The surface this nanobody covers on its target, isoform 5 of baculoviral IAP repeat-containing protein 5 (survivin), combines helices, strands and loops, with prolines and aromatic side chains lying beside polar and charged ones. Every structure and change in binding described here is a computational prediction, not an experimental observation.

Target sequence: MGAPTLPPAWQPFLKDHRISTFKNWPFLEGCACTPERMAEAGFIHCPTENEPDLAQCFFCFKELEGWEPDDDPIEEHKKHSSGCAFLSVKKQFEELTLGEFLKLVRETLPPPRSFIR

Starting nanobody: EVQLLESGGGLVQPGGSLRLSCAASGRTSHIRRMGWFRQAPGKGREFVATIILSNGDTYYGDSVKGRFTISRDNSKNTAYLQMNSLRAEDTAVYYCAAGEAAYLFIDDPERYDYWGQGTQVTVSS

Numbering runs sequentially along each chain and follows no antibody scheme. All replacements are in the nanobody, and each candidate is built from and compared with the current lead, initially the starting design. Most starting contacts come from CDR3, the third binding loop, with help from R32 in CDR1 and from S54 and Y59 in CDR2.

The first candidate pairs Y59T in CDR2 with A102N in CDR3, and predicted affinity decreases sharply. Beforehand, Y59 rests against target P8 and the backbone of A102 hydrogen-bonds to target Q56; afterwards, the nanobody has no reliable placement. Threonine may be too short, or asparagine may crowd a close backbone approach, but the effects cannot be separated.

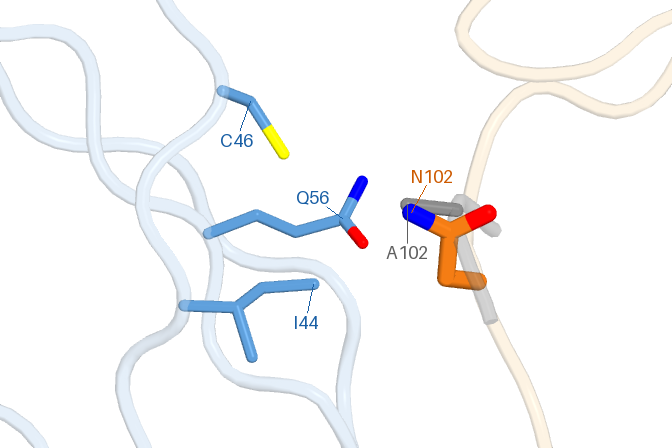
A102N laid onto the earlier pose near target I44, C46 and Q56, with the old side chain gray, the new one orange and target residues blue. Dashes in these pictures mark polar contacts in a single prediction; the text follows the consensus of the predictions, so the two can differ.

Y103F, in CDR3, underperforms in silico. Phenylalanine touches target P12, H17, T21 and I44 just as tyrosine does, while binder I106 gains target A9 and binder R32 loses target C46. Since only a hydroxyl is removed, this site may prefer a side chain with a polar tip.

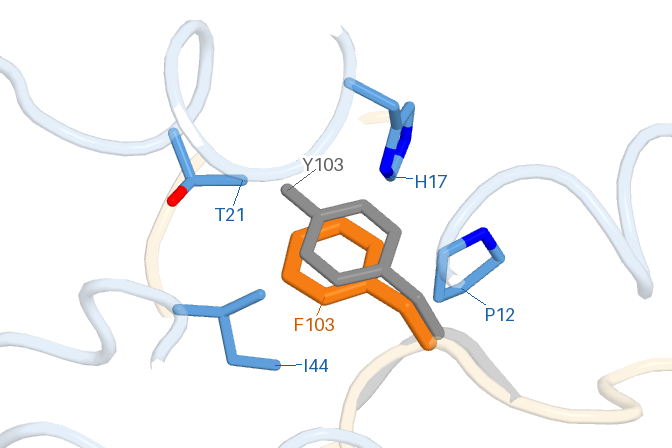
Y103F beside target P12, H17, T21 and I44.

I106Y, further along CDR3, is expected to enhance affinity and becomes the current lead. Isoleucine touches only target P8, whereas tyrosine covers both P8 and A9. Aromatic rings often sit well against proline, which may outweigh the contacts lost between binder R32, Y59 and L104 and target C46, P8 and F61, respectively.

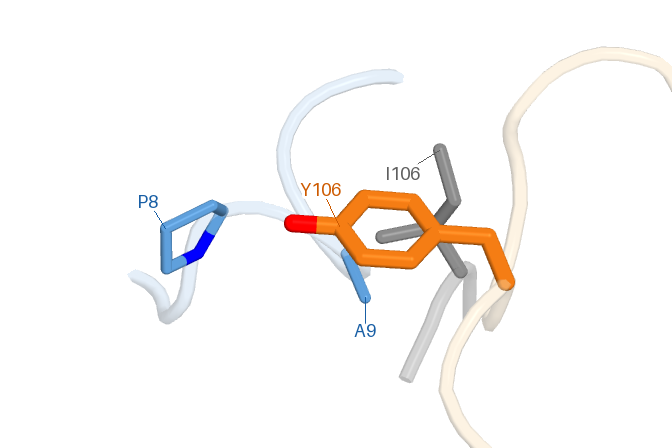
I106Y beside target P8 and A9.

With Y106V at the same position, predicted affinity decreases. Valine keeps target A9 but gives up P8. Binder Y59 returns to target P8, and binder L104 trades target P12 for F61 and T108, but these adjustments apparently cannot make up for the missing ring.

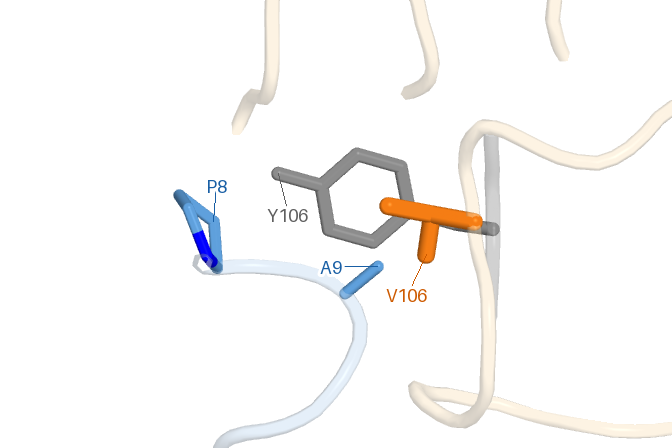
Y106V beside target P8 and A9.

Combining E100Y and F105Y in CDR3 is expected to reduce affinity greatly. In the current lead, the backbone of E100 hydrogen-bonds to target Q56, while F105 forms a backbone-to-backbone hydrogen bond with target A9 and leans on target W10. The candidate yields no dependable complex. Either new bulk at 100 or a hydroxyl in the nonpolar surroundings of 105 could unsettle the loop.

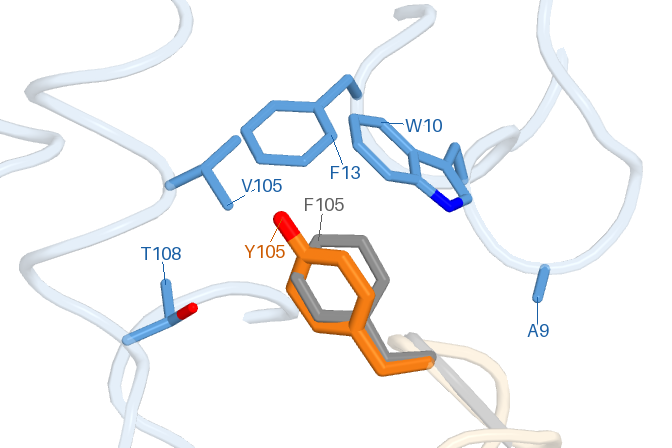
F105Y laid onto the earlier pose near target A9, W10 and F13.

R111F, late in CDR3, leaves predicted affinity essentially unchanged, so the current lead stays. Arginine hydrogen-bonds to the backbone of target T108 and lies against T108 and L109. Phenylalanine retains only target L109, which binder F105 now also touches. New nonpolar contact may roughly repay the lost bond.

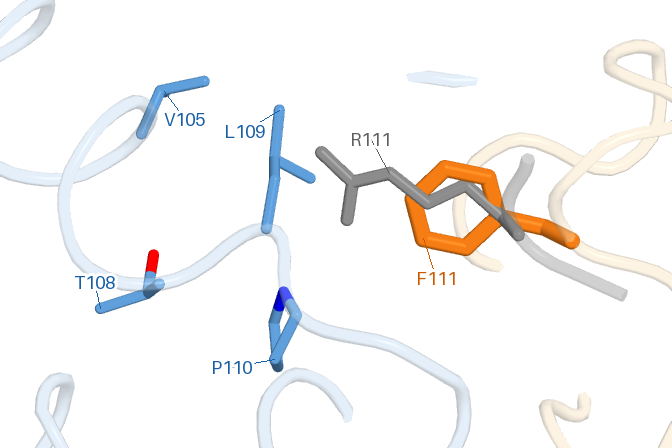
R111F beside target V105, T108, L109 and P110.

The candidate carrying L104F in CDR3 underperforms in silico. Leucine nestles among target P12, F13 and F58; phenylalanine keeps F13 and F58 but exchanges P12 for F61. Both side chains are hydrophobic, so the difference probably lies in shape, with branched leucine fitting better than a larger, flat ring.

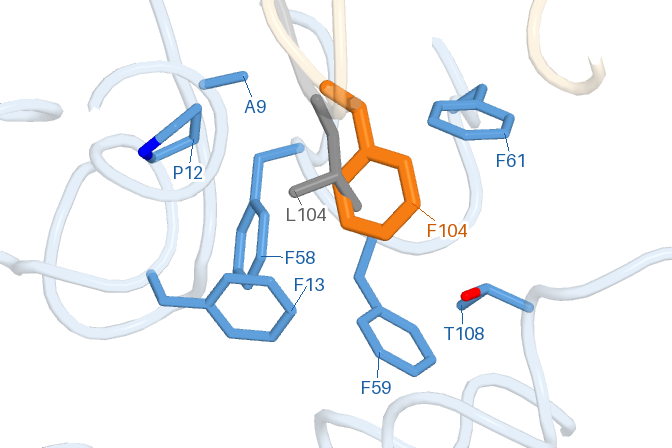
L104F among target P12, F13, F58 and F61.

When the neighboring replacements F105V and Y106V are made together, predicted affinity decreases steeply. The original residues span target P8, A9 and W10, and with the valines no credible binding arrangement emerges. Y106V is already unfavorable alone, and the larger drop suggests that shrinking F105 adds a cost of its own.

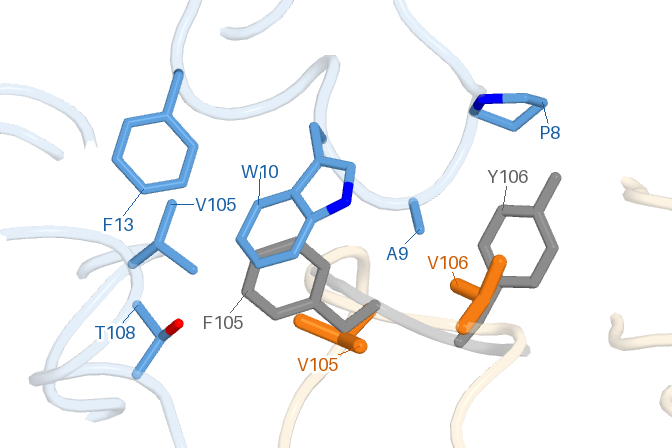
F105V and Y106V near target P8, A9, W10 and F13.

A101L, in CDR3, underperforms by a wide margin in silico. Both alanine and leucine touch target F61. Elsewhere, binder R111 moves its hydrogen bond from the backbone of target T108 to that of P110 and gains target P112, while binder F105 gains target L109. These contacts do not explain so large a loss, though the rearrangement may signal limited room at 101.

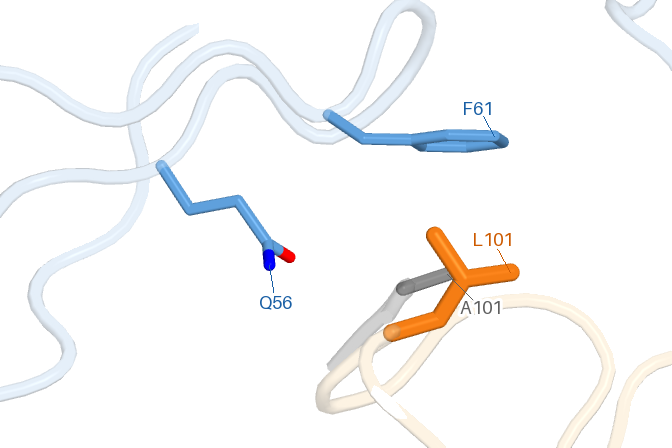
A101L beside target Q56 and F61.

With Y103E and R111F together, predicted affinity increases, and both pass into the current lead. Tyrosine at 103 lies against target H17, T21 and I44; glutamate keeps I44 and hydrogen-bonds to H17, whose ring is a natural partner for a carboxylate. At 111, the bond to target T108 disappears and the new ring meets target F61 and L109, the latter also reached by binder F105. Because R111F alone is neutral, the gain probably comes from Y103E, by itself or in cooperation with F111.

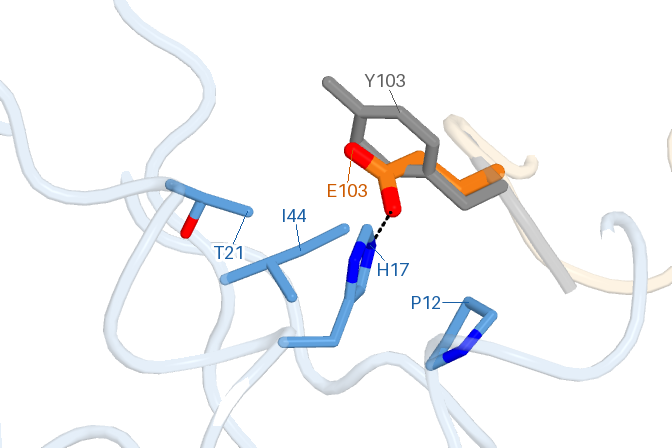
Y103E beside target P12, H17, T21 and I44.

The candidate combining Y106F and E110N in CDR3 outperforms in silico and takes over as the current lead. Phenylalanine covers target P8 and A9 as tyrosine does, so the hydroxyl seems dispensable. Position 110 stays peripheral, grazing target P112 before and P110 and P112 after. Binder Y59 regains target P8, and binder L104 regains target F61. Better seating may explain the gain, but neither replacement can claim it alone.

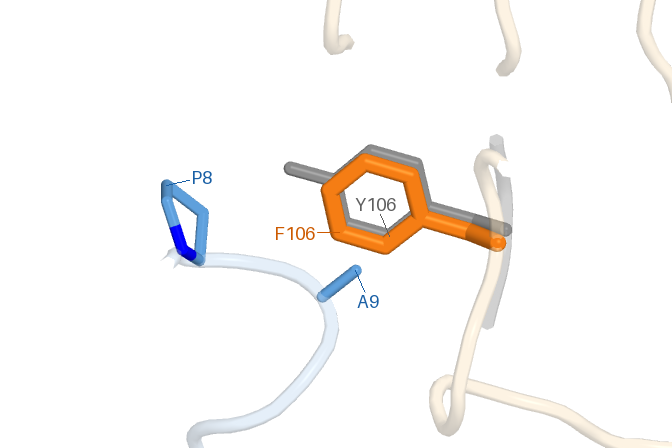
Y106F beside target P8 and A9.

F106I with Y112E, both in CDR3, is expected to reduce affinity. Isoleucine still touches target P8 and A9, and position 112 has no lasting target contact in either form, but binder L104 loses target P12. The cost could come from removing the ring at 106 or from an indirect effect of 112 on the loop.

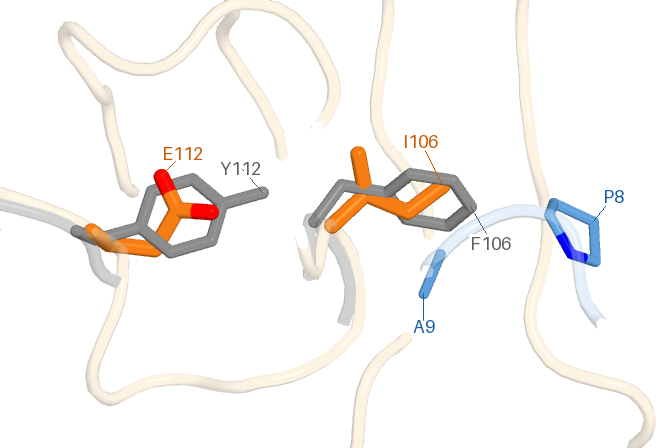
F106I and Y112E with target P8 and A9.

Predicted affinity decreases greatly for R32S in CDR1 combined with Y112F. In the current lead, R32 forms a salt bridge with target E63, while Y112 has no steady partner on the target. The candidate cannot be placed with confidence. Short, uncharged serine cannot form that bridge, a plausible cause, although Y112F may contribute.

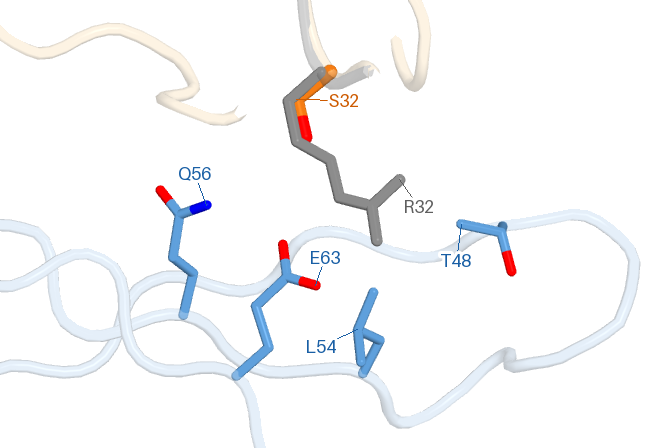
R32S laid onto the earlier pose near target T48, L54, Q56 and E63.

Pairing E100Y with F106L gives a candidate that underperforms severely in silico. The current lead uses these positions for the backbone bond to target Q56 and for covering target P8 and A9, and no trustworthy complex remains for comparison. Both candidates containing E100Y fare badly, which casts suspicion on it, but each carries another replacement.

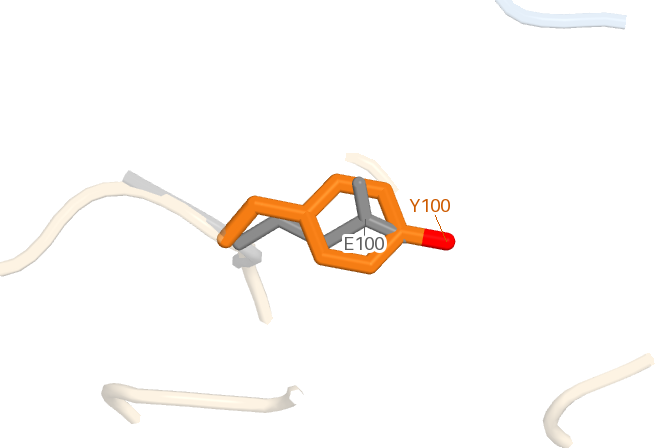
E100Y laid onto the earlier pose, with no target residue close enough to draw.

F106P is expected to reduce affinity. Proline holds target A9 but loses P8, much as valine does, and it also constrains the backbone. Binder F105 gains side-by-side contact with target A9, and the nanobody's framework residues R45 and Y95 reach target F115, yet these additions apparently do not compensate for the aromatic ring.

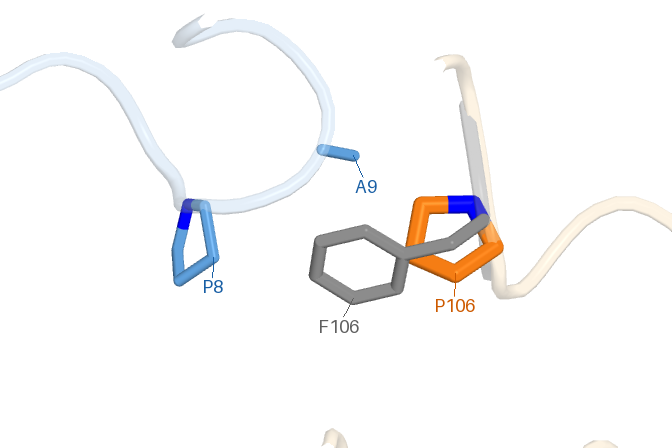
F106P beside target P8 and A9.

With L104R and F111Y, predicted affinity decreases sharply. In the current lead, L104 sits among target P12, F13, F58 and F61, and F111 lies against target F61, T108, L109 and P110. The candidate finds no convincing position on the target. Burying a charge among those phenylalanines is the likelier problem, though the hydroxyl at 111 is not tested separately.

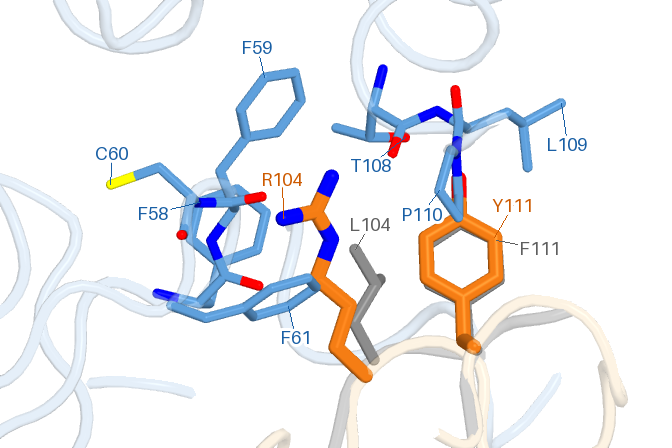
L104R and F111Y laid onto the earlier pose near target F58, F61, T108 and L109.

R32K together with Y59T underperforms heavily in silico. The salt bridge to target E63 and the contact with target P8 both vanish, and neither new side chain finds a stable partner. The nanobody shifts, and its L104 loses target P12 and F58. Lysine may lack the reach and geometry of arginine despite sharing its charge, but the shorter residue at 59 could also be responsible.

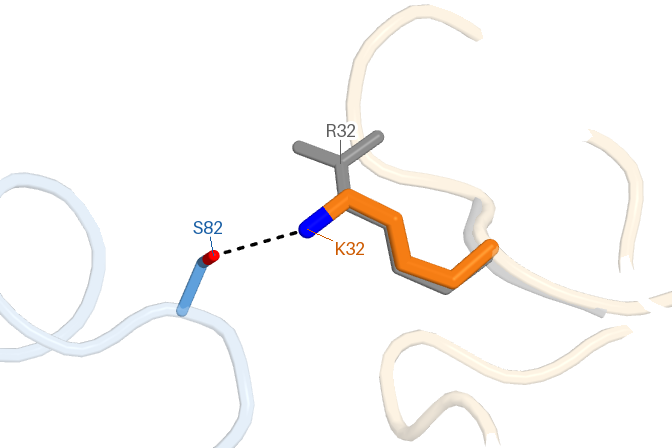
R32K near target S82, with the old binder laid onto the new pose.

R32K combined with F105H is expected to reduce affinity greatly. The nanobody adopts a different orientation, in which lysine pairs with target E65 instead of E63. Position 105 abandons its backbone bond to target A9 and its contacts with target W10, F13 and L109; histidine instead touches target E68 and hydrogen-bonds to target D71. The more polar ring may suit the original hydrophobic patch poorly, though its effect is entangled with that of R32K.

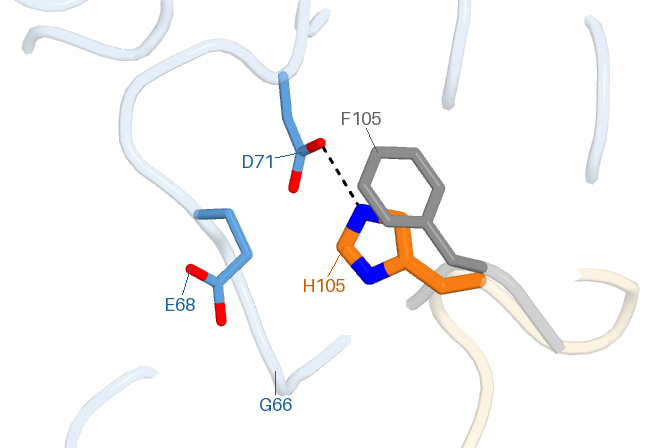
F105H near target G66, E68 and D71, with the old binder laid onto the new pose.

The best design overall comes from the Y106F and E110N candidate. It differs from the starting nanobody by Y103E, I106F, E110N and R111F, far outperforms it in silico, and has a confidently predicted interface.

Final nanobody: EVQLLESGGGLVQPGGSLRLSCAASGRTSHIRRMGWFRQAPGKGREFVATIILSNGDTYYGDSVKGRFTISRDNSKNTAYLQMNSLRAEDTAVYYCAAGEAAELFFDDPNFYDYWGQGTQVTVSS

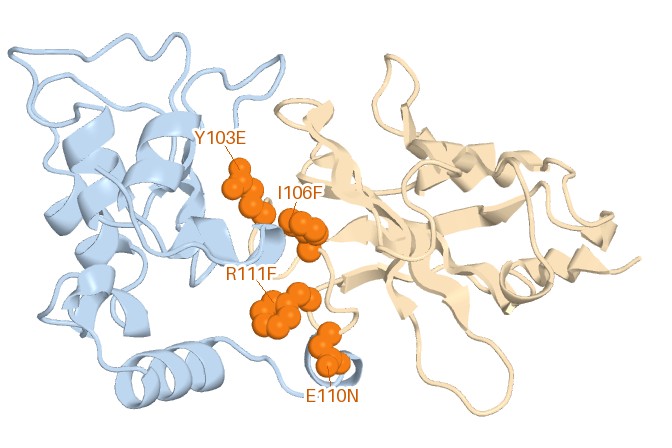
The final complex, with the target pale blue, the binder pale orange and the side chains that differ from the start as orange spheres.

Against this target, the predictions favor a CDR3 with a well-fitted hydrophobic center. That means leucine at 104 among target P12, F13, F58 and F61, phenylalanine at 105 against target W10, F13 and L109, and an aromatic ring at 106 over target P8 and A9. Phenylalanine at 111 extends this surface toward target F61 and L109, although alone it offers no advantage over arginine.

Around that center, they favor specific polar partners: glutamate at 103 for target H17, arginine at 32 for target E63, and backbone hydrogen bonds from binder E100 and A102 to target Q56 and from binder F105 to target A9. Binder S54 and Y59 add contacts with target C46 and P8. The clearest things to avoid are extra bulk at 101, phenylalanine at 103 or 104, and small side chains at 106. Evidence from paired replacements also argues against a charge at 104, a smaller or more polar residue at 105, tyrosine at 100, threonine at 59, and giving up the arginine at 32.